Designing a minibinder for 30S ribosomal protein S25e

The target is 30S ribosomal protein S25e from the TACK group, or possibly one domain of it: MSKRRREKAESAKEAPLLSESVEVRVLSPEIVKAVEKAVSRMKVITPYSVASSLKIPMSTAKKALRALEDEGKISPVVKSWKIVIYARGRGGE

The starting minibinder is: SNEEEDDAKMRRLEFTLMQILAAILLASMSMSRRALRRYINREARRFVRRVGSNRRVRRMMLREVRVLLRNSKSSALNRFKRILIRMLQ

Predicted complex (target, then binder):
């Protein structure tokens, strides 16, 4: 068997790996609400500006902004696999 | 050179690029057309200087700028795009 992966997973490491993979990155409703309020004061929105404003991790800011995008509350102006910049959605009309 | 260093530099440049694009969008909401053009030109020159002369990094950035701004409806960002493409080629 050339797959030694199973042989190397001997120490008491299995639980840590499962713990890491099960670690829930649940986006708190409170955080989403805070992000929504913060972006309402911004004309140009980046994950960095949100993360800095609310003192939250960049990954958290990205997830919250994606949720707001999915709800149609903000629209991407620039979007690629690495860079995203949003504007507030069409607030009327 | 090594690809690992180029990739690390690209990651840093992409972050800087995001900040510049956001700044240009914000500036477009308050500056006169003449002031905005000067600001965009200055930021483009500064960014090209940061990209440097490494041919691989310049090609990677040129490709990124074209893709990122392909469908931009901002005249300010489109001007920035055109200047960057001209200077990075």
């Amino acid at each position: 068997m050339s797959k030694r992966r199973r042989e190397k997973a001997e120490s008491a490491k299995e639980a840590p790996l499962l713990s890491e993979s099960v670690e829930v990155r649940v986006l708190s409703p409170e955080i989403v609400k805070a992000v929504e309020k913060a972006v309402s004061r911004m004309k140009v929105i980046t994950p960095y500006s949100v993360a800095s404003s609310l003192k939250i991790p960049m990954s958290t800011a990205k997830k919250a902004l994606r949720a707001l995008e999915d709800e149609g509350k903000i629209s991407p102006v620039v979007k690629s696999w690495k860079i995203v910049i949003y504007a507030r959605g069409r607030g009327g009309e | 050179s090594n690809e690992e260093e180029d990739d690390a530099k690209m990651r840093r440049l992409e972050f800087t690029l995001m900040q510049i694009l956001a700044a240009i969008l914000l500036a477009s909401m308050s500056m006169s057309r003449r002031a905005l053009r000067r600001y965009i030109n200055r930021e483009a020159r500064r960014f090209v200087r940061r990209v440097g002369s490494n041919r691989r990094v310049r090609r990677m950035m040129l490709r990124e700028v074209r893709v990122l701004l392909r469908n931009s409806k901002s005249s300010a960002l489109n001007r920035f795009k055109r200047i960057l493409i001209r200077m990075l080629q």

All structures and binding effects described here are computed predictions, and none is an experimental finding.

Is it true that F15A with E64R would leave binding unaffected? No, binding is predicted to drop. In the starting design, binder Phe15 rests against target Tyr48, while binder Glu64 grazes target Lys82 and Ile83. The candidate has no reliable modelled pose, but alanine removes an aromatic ring and arginine brings a positive charge near a lysine. Either could be costly, and the starting design remains the current lead.

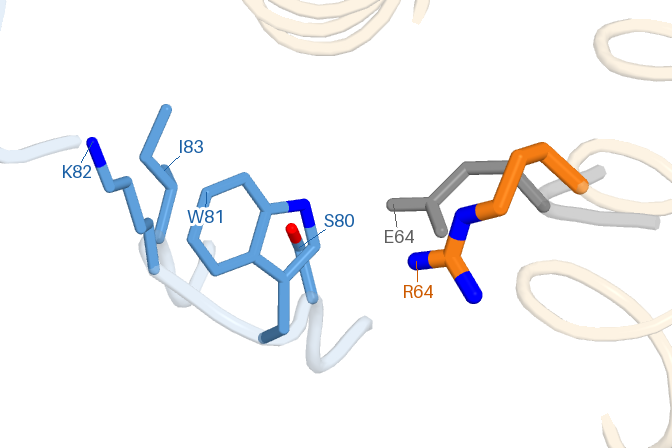
E64R near target Ser80, Trp81, Lys82 and Ile83, with the old side chain in gray, the new one in orange and target residues in blue. Dashes in these pictures mark polar contacts in a single prediction; only those that persist from model to model count as bonds in the text.

Does E14Y make the binder stick better? No, it makes predicted binding worse. Glu14, on the binder's first helix, lies against target Lys82 and forms a salt bridge with it. Where the tyrosine would sit is uncertain, but a neutral ring cannot supply that charge pairing, which probably contributes to the loss.

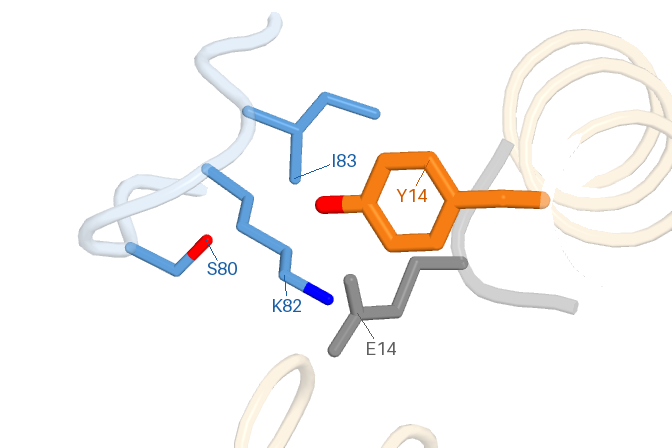
E14Y beside target Ser80, Lys82 and Ile83.

What does Y39R do to affinity? It raises the predicted affinity, and this candidate becomes the current lead. Position 39, on the binder's second helix, makes no consistent target contact as either tyrosine or arginine. Elsewhere, binder Leu69 gains a hydrophobic contact with target Val78, though the contacts do not explain how the mutation helps.

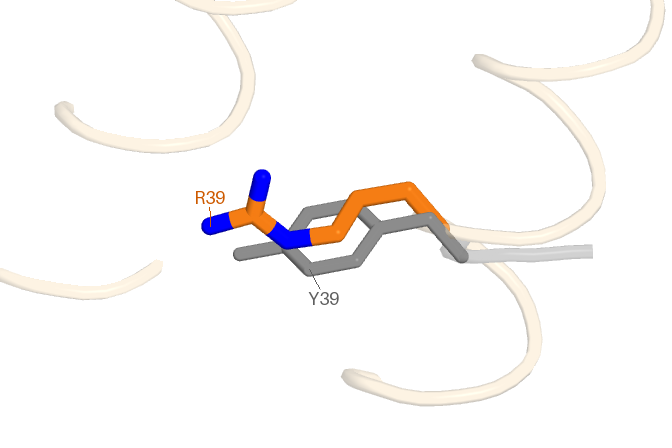
Y39R, with no target residue close enough to draw.

Is the variant with Q19M and L68M worth pursuing? No, it is predicted to bind worse than the current lead. Binder Gln19 only brushes target Tyr48, whereas Leu68, on the binder's third helix, nestles against target Val78 and Ile83. Flexible methionine may fill that space less well than branched leucine, but the candidate cannot be placed with confidence and the two effects cannot be separated.

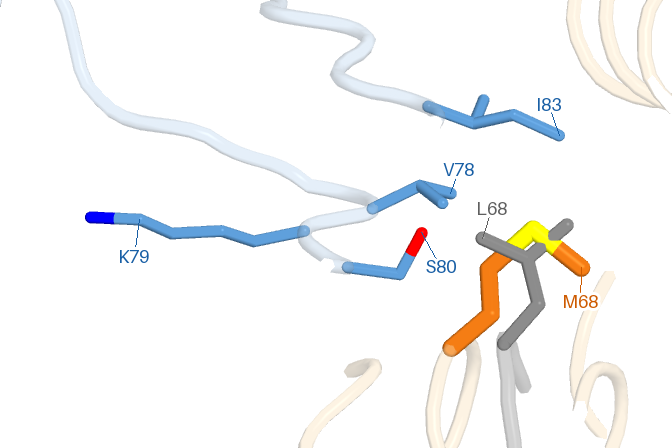
L68M beside target Val78, Lys79, Ser80 and Ile83.

Would L17W with A22D give a stronger or weaker binder? Far weaker, by prediction, so neither is kept. Both sit on the binder's first helix, where Leu17 lightly touches target Ile83 and Ala22 skims target Val44, Thr46 and Ile85. No dependable pose emerges afterward. Tryptophan may be too bulky, and aspartate may pay a penalty for bringing its charge to a largely nonpolar patch.

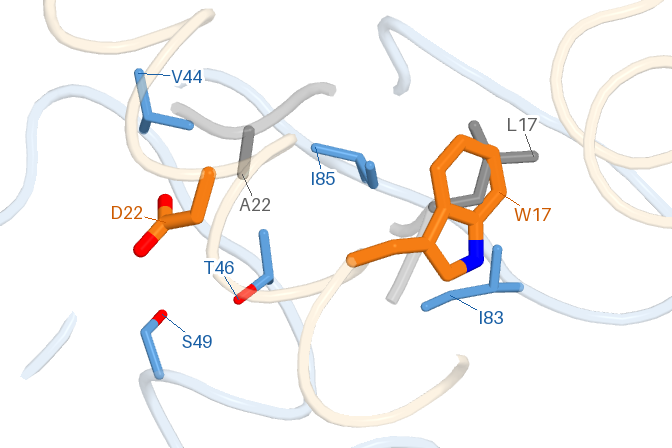
A22D and L17W with target Val44, Thr46, Ser49, Ile83 and Ile85.

Does combining F15W and A76P sacrifice binding strength? Yes, a great deal of predicted strength is lost, and the binder's placement becomes uncertain. Tryptophan may not fit where binder Phe15 meets target Tyr48. Binder Ala76 hardly reaches target Glu93, but it belongs to the binder's fourth helix, which proline could distort. The current lead stands.

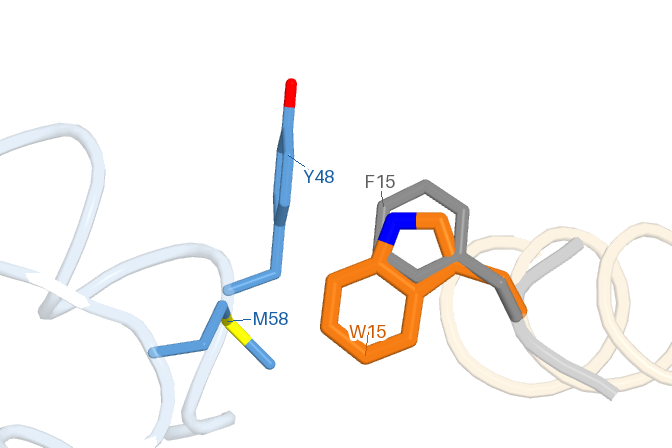
F15W near target Tyr48 and Met58.

Is it true that E64D with R79E would leave binding unaffected? No, binding is predicted to rise, and both mutations are carried forward. Going in, binder Glu64 has a salt bridge to target Lys82, and the shorter aspartate preserves it. Binder position 79 has no lasting target contact before or after. Binder Leu17 now settles against target Ile83, and binder Leu68 trades target Val78 for Ser80 and Lys82. This suggests a shift in fit, though neither mutation can be credited alone.

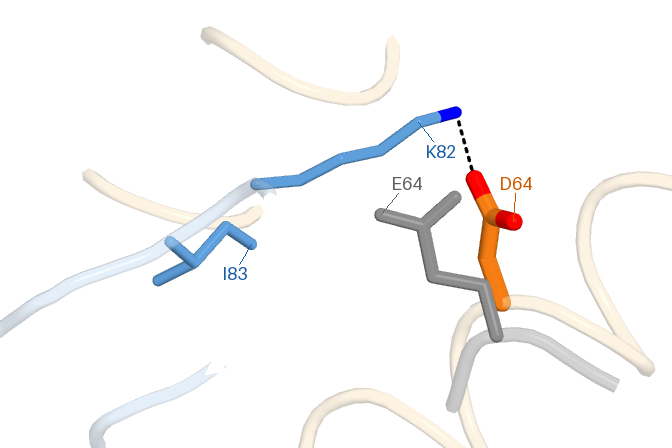
E64D beside target Lys82 and Ile83.

Do L21F and L69V together make the binder stick better? No, they make predicted binding much worse. In the current lead, binder Leu21 meets target Ile85 and binder Leu69 meets target Val78, both on target strands. The new arrangement is unresolved. Since both replacements remain hydrophobic, shape is a plausible problem: phenylalanine may crowd its site, or valine may fall short.

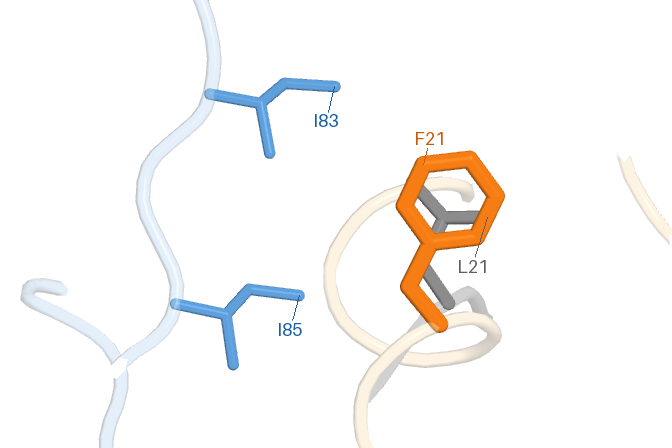
L21F beside target Ile83 and Ile85.

What does M29E with K73L do to affinity? It lowers the predicted affinity sharply, leaving no trustworthy pose, and the pair is dropped. Binder Met29 lies against target Lys43 and Val44. Glutamate could pair with a lysine, but may be a poor substitute for methionine's nonpolar contact. Lys73, in a binder loop, makes a backbone-to-backbone hydrogen bond with target Val77. Leucine has the same backbone groups, so any harm there would probably be indirect, through the loop's shape.

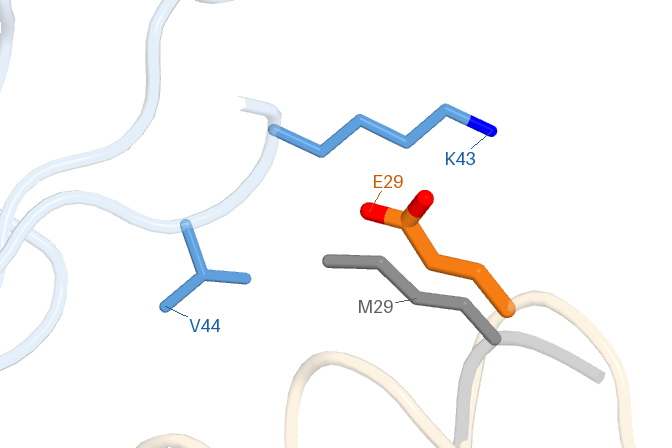
M29E beside target Lys43 and Val44.

Is the E14D variant worth pursuing? No, it is expected to bind worse. Binder Asp14 keeps both the close contact and the salt bridge that glutamate makes with target Lys82, so no lost contact explains the result. Aspartate is one carbon shorter and may reach the lysine with less favorable geometry. Charge alone seems insufficient here.

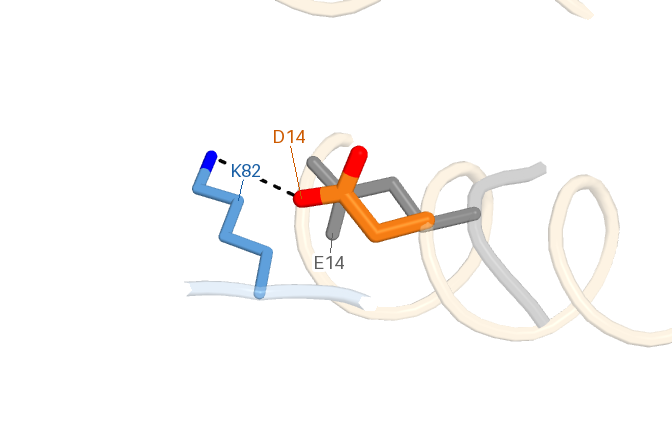
E14D beside target Lys82.

Would E14R with L26M give a stronger or weaker binder? The prediction is much weaker, so the current lead stays. Arginine replaces the acidic partner of target Lys82 with a like charge, while methionine alters binder Leu26, which leans on target Lys43 and Val44. The new contacts are unknown. Repulsion is plausible and fits the preference for glutamate at binder position 14, but L26M may share the blame.

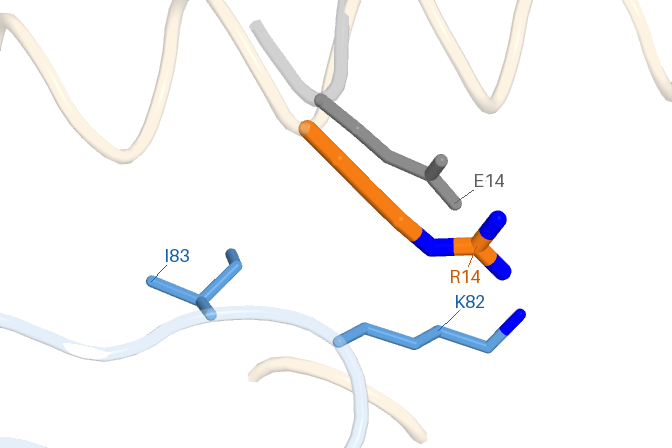
E14R beside target Lys82 and Ile83.

Does L25H with L77I sacrifice binding strength? Yes, predicted strength falls steeply, and neither is retained. Binder Leu25 sits against target Val44 and Val77, while binder Leu77 just grazes target Val77 and Val78. The candidate finds no convincing pose. Polar histidine probably suits the valines poorly, and isoleucine, which branches close to the backbone, could also unsettle the binder's fourth helix.

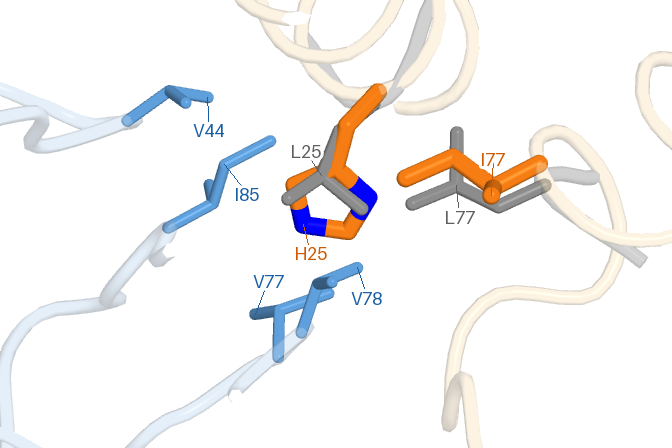
L25H and L77I with target Val44, Val77, Val78 and Ile85.

Is it true that L17I with L77M would leave binding unaffected? No, predicted binding drops a long way, and the current lead is unchanged. Binder Met77 engages target Val78 more fully than leucine does, but binder Ile17 nearly loses the contact that Leu17 makes with target Ile83. Binder Met29 also lets go of target Val44, and binder Leu68 of target Ser80 and Lys82. One local gain seems unable to offset loosening across the interface.

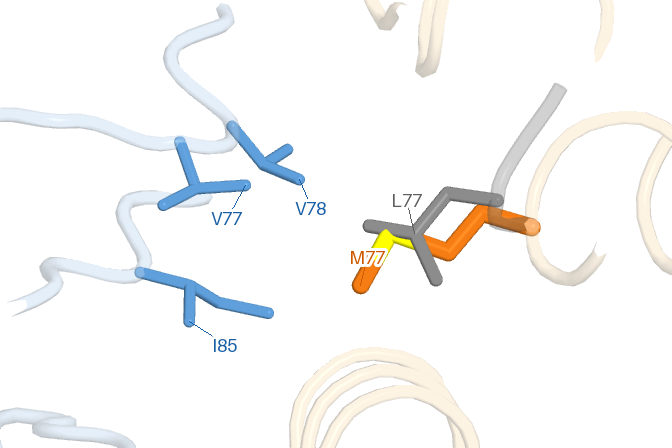
L77M beside target Val77, Val78 and Ile85.

Do K81L and M87E together make the binder stick better? Yes, they greatly improve predicted binding, and this candidate becomes the current lead. Both lie on the binder's fourth helix, with no consistent target contact before or after. Elsewhere, binder Asp64 gains a hydrogen bond to target Ser80, binder Val67 meets the same serine, and binder Leu68 returns to target Val78. Target Lys82 loses its salt bridge with binder Glu14 and its contact with binder Leu68, and binder Leu69 leaves target Val78. The benefit appears indirect. The pair may adjust how the helices fit together, or help by reducing the binder's positive charge near a lysine-rich target.

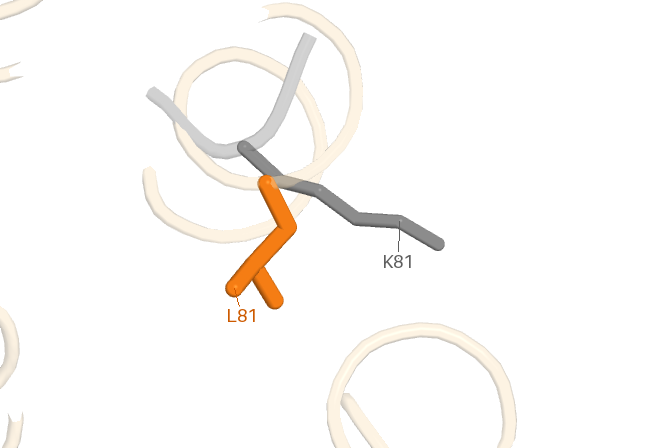
K81L, with no target residue near enough to show.

What does L25F with D64E do to affinity? It raises the predicted affinity, and both mutations join the current lead. Binder Phe25 keeps leucine's contacts with target Val44 and Val77 and also reaches target Ala87, suggesting room for a larger hydrophobic group. The restored binder Glu64 keeps the hydrogen bond to target Ser80 and now lies along target Ser80 and Trp81. Binder Met29 loses touch with target Val44. Both mutations add contact, so either could account for the gain.

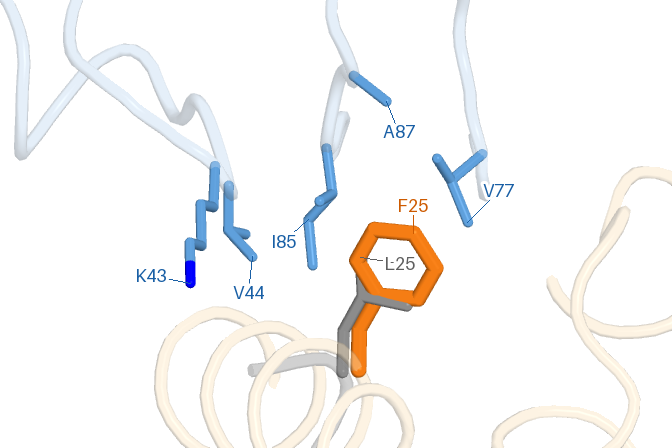
L25F among target Lys43, Val44, Val77, Ile85 and Ala87.

Is the variant with L21H and F25H worth pursuing? No, it is predicted to bind far worse. Binder Leu21 covers target Ile85, and binder Phe25 covers target Val44, Val77 and Ala87. The histidines cannot be placed reliably, but these target side chains offer no hydrogen-bond partners for their nitrogens. As with L25H, polarity is a likely culprit, though neither candidate isolates it.

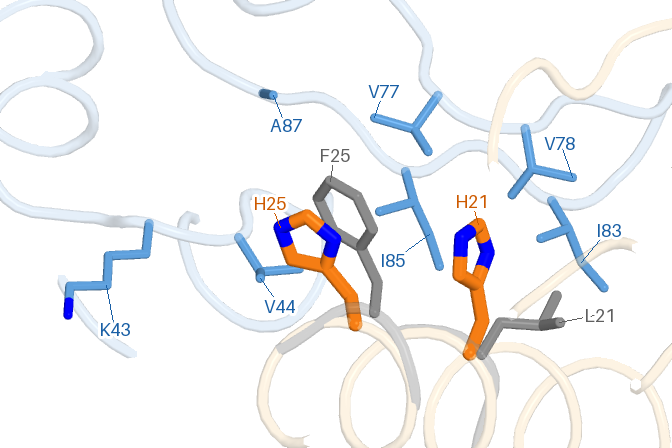
F25H and L21H laid onto the earlier design's pose, near target Val44, Val77, Ile83, Ile85 and Ala87.

The best design overall carries L25F, Y39R, R79E, K81L and M87E, with binder position 64 back at glutamate. It is predicted to bind far better than the start, and its modelled interface is confident. Its sequence is: SNEEEDDAKMRRLEFTLMQILAAIFLASMSMSRRALRRRINREARRFVRRVGSNRRVRRMMLREVRVLLRNSKSSALNEFLRILIRELQ

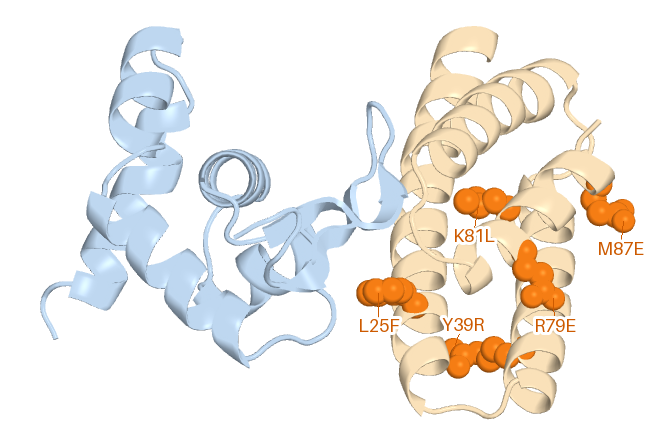
The final complex, with the target in pale blue, the binder in pale orange and side chains that differ from the start as orange spheres.

The predictions favor a binder whose first helix presents a well-fitted hydrophobic face. That means Phe15 against target Tyr48, Leu17 and Met18 against target Ile83, Leu21 against target Ile85, and Phe25 across target Val44, Val77 and Ala87. Binder Leu26 and Met29 extend this face to target Lys43. At binder position 14, glutamate is favored over aspartate or tyrosine, and its salt bridge to target Lys82 is present in the final model.

The binder's third helix supplies a more mixed surface. Its long, charged Arg63 and Glu64 and nonpolar Val67 meet the target loop at Ser80 and Trp81, while its Leu68 spans target Val78, Lys79, Ser80 and Ile83. The binder's Asn71 and the backbone of its Lys73 hydrogen-bond to the target backbone at Lys79 and Val77, respectively, and binder Ser72 and Leu77 rest against target Val78.

Mostly on the evidence of paired mutations, the predictions discourage polar or charged groups on the hydrophobic face, positive charges facing target Lys82, and extra bulk at binder positions 15, 17 and 21. They also favor exploring beyond the interface, since four of the five retained mutations make no consistent contact with the target.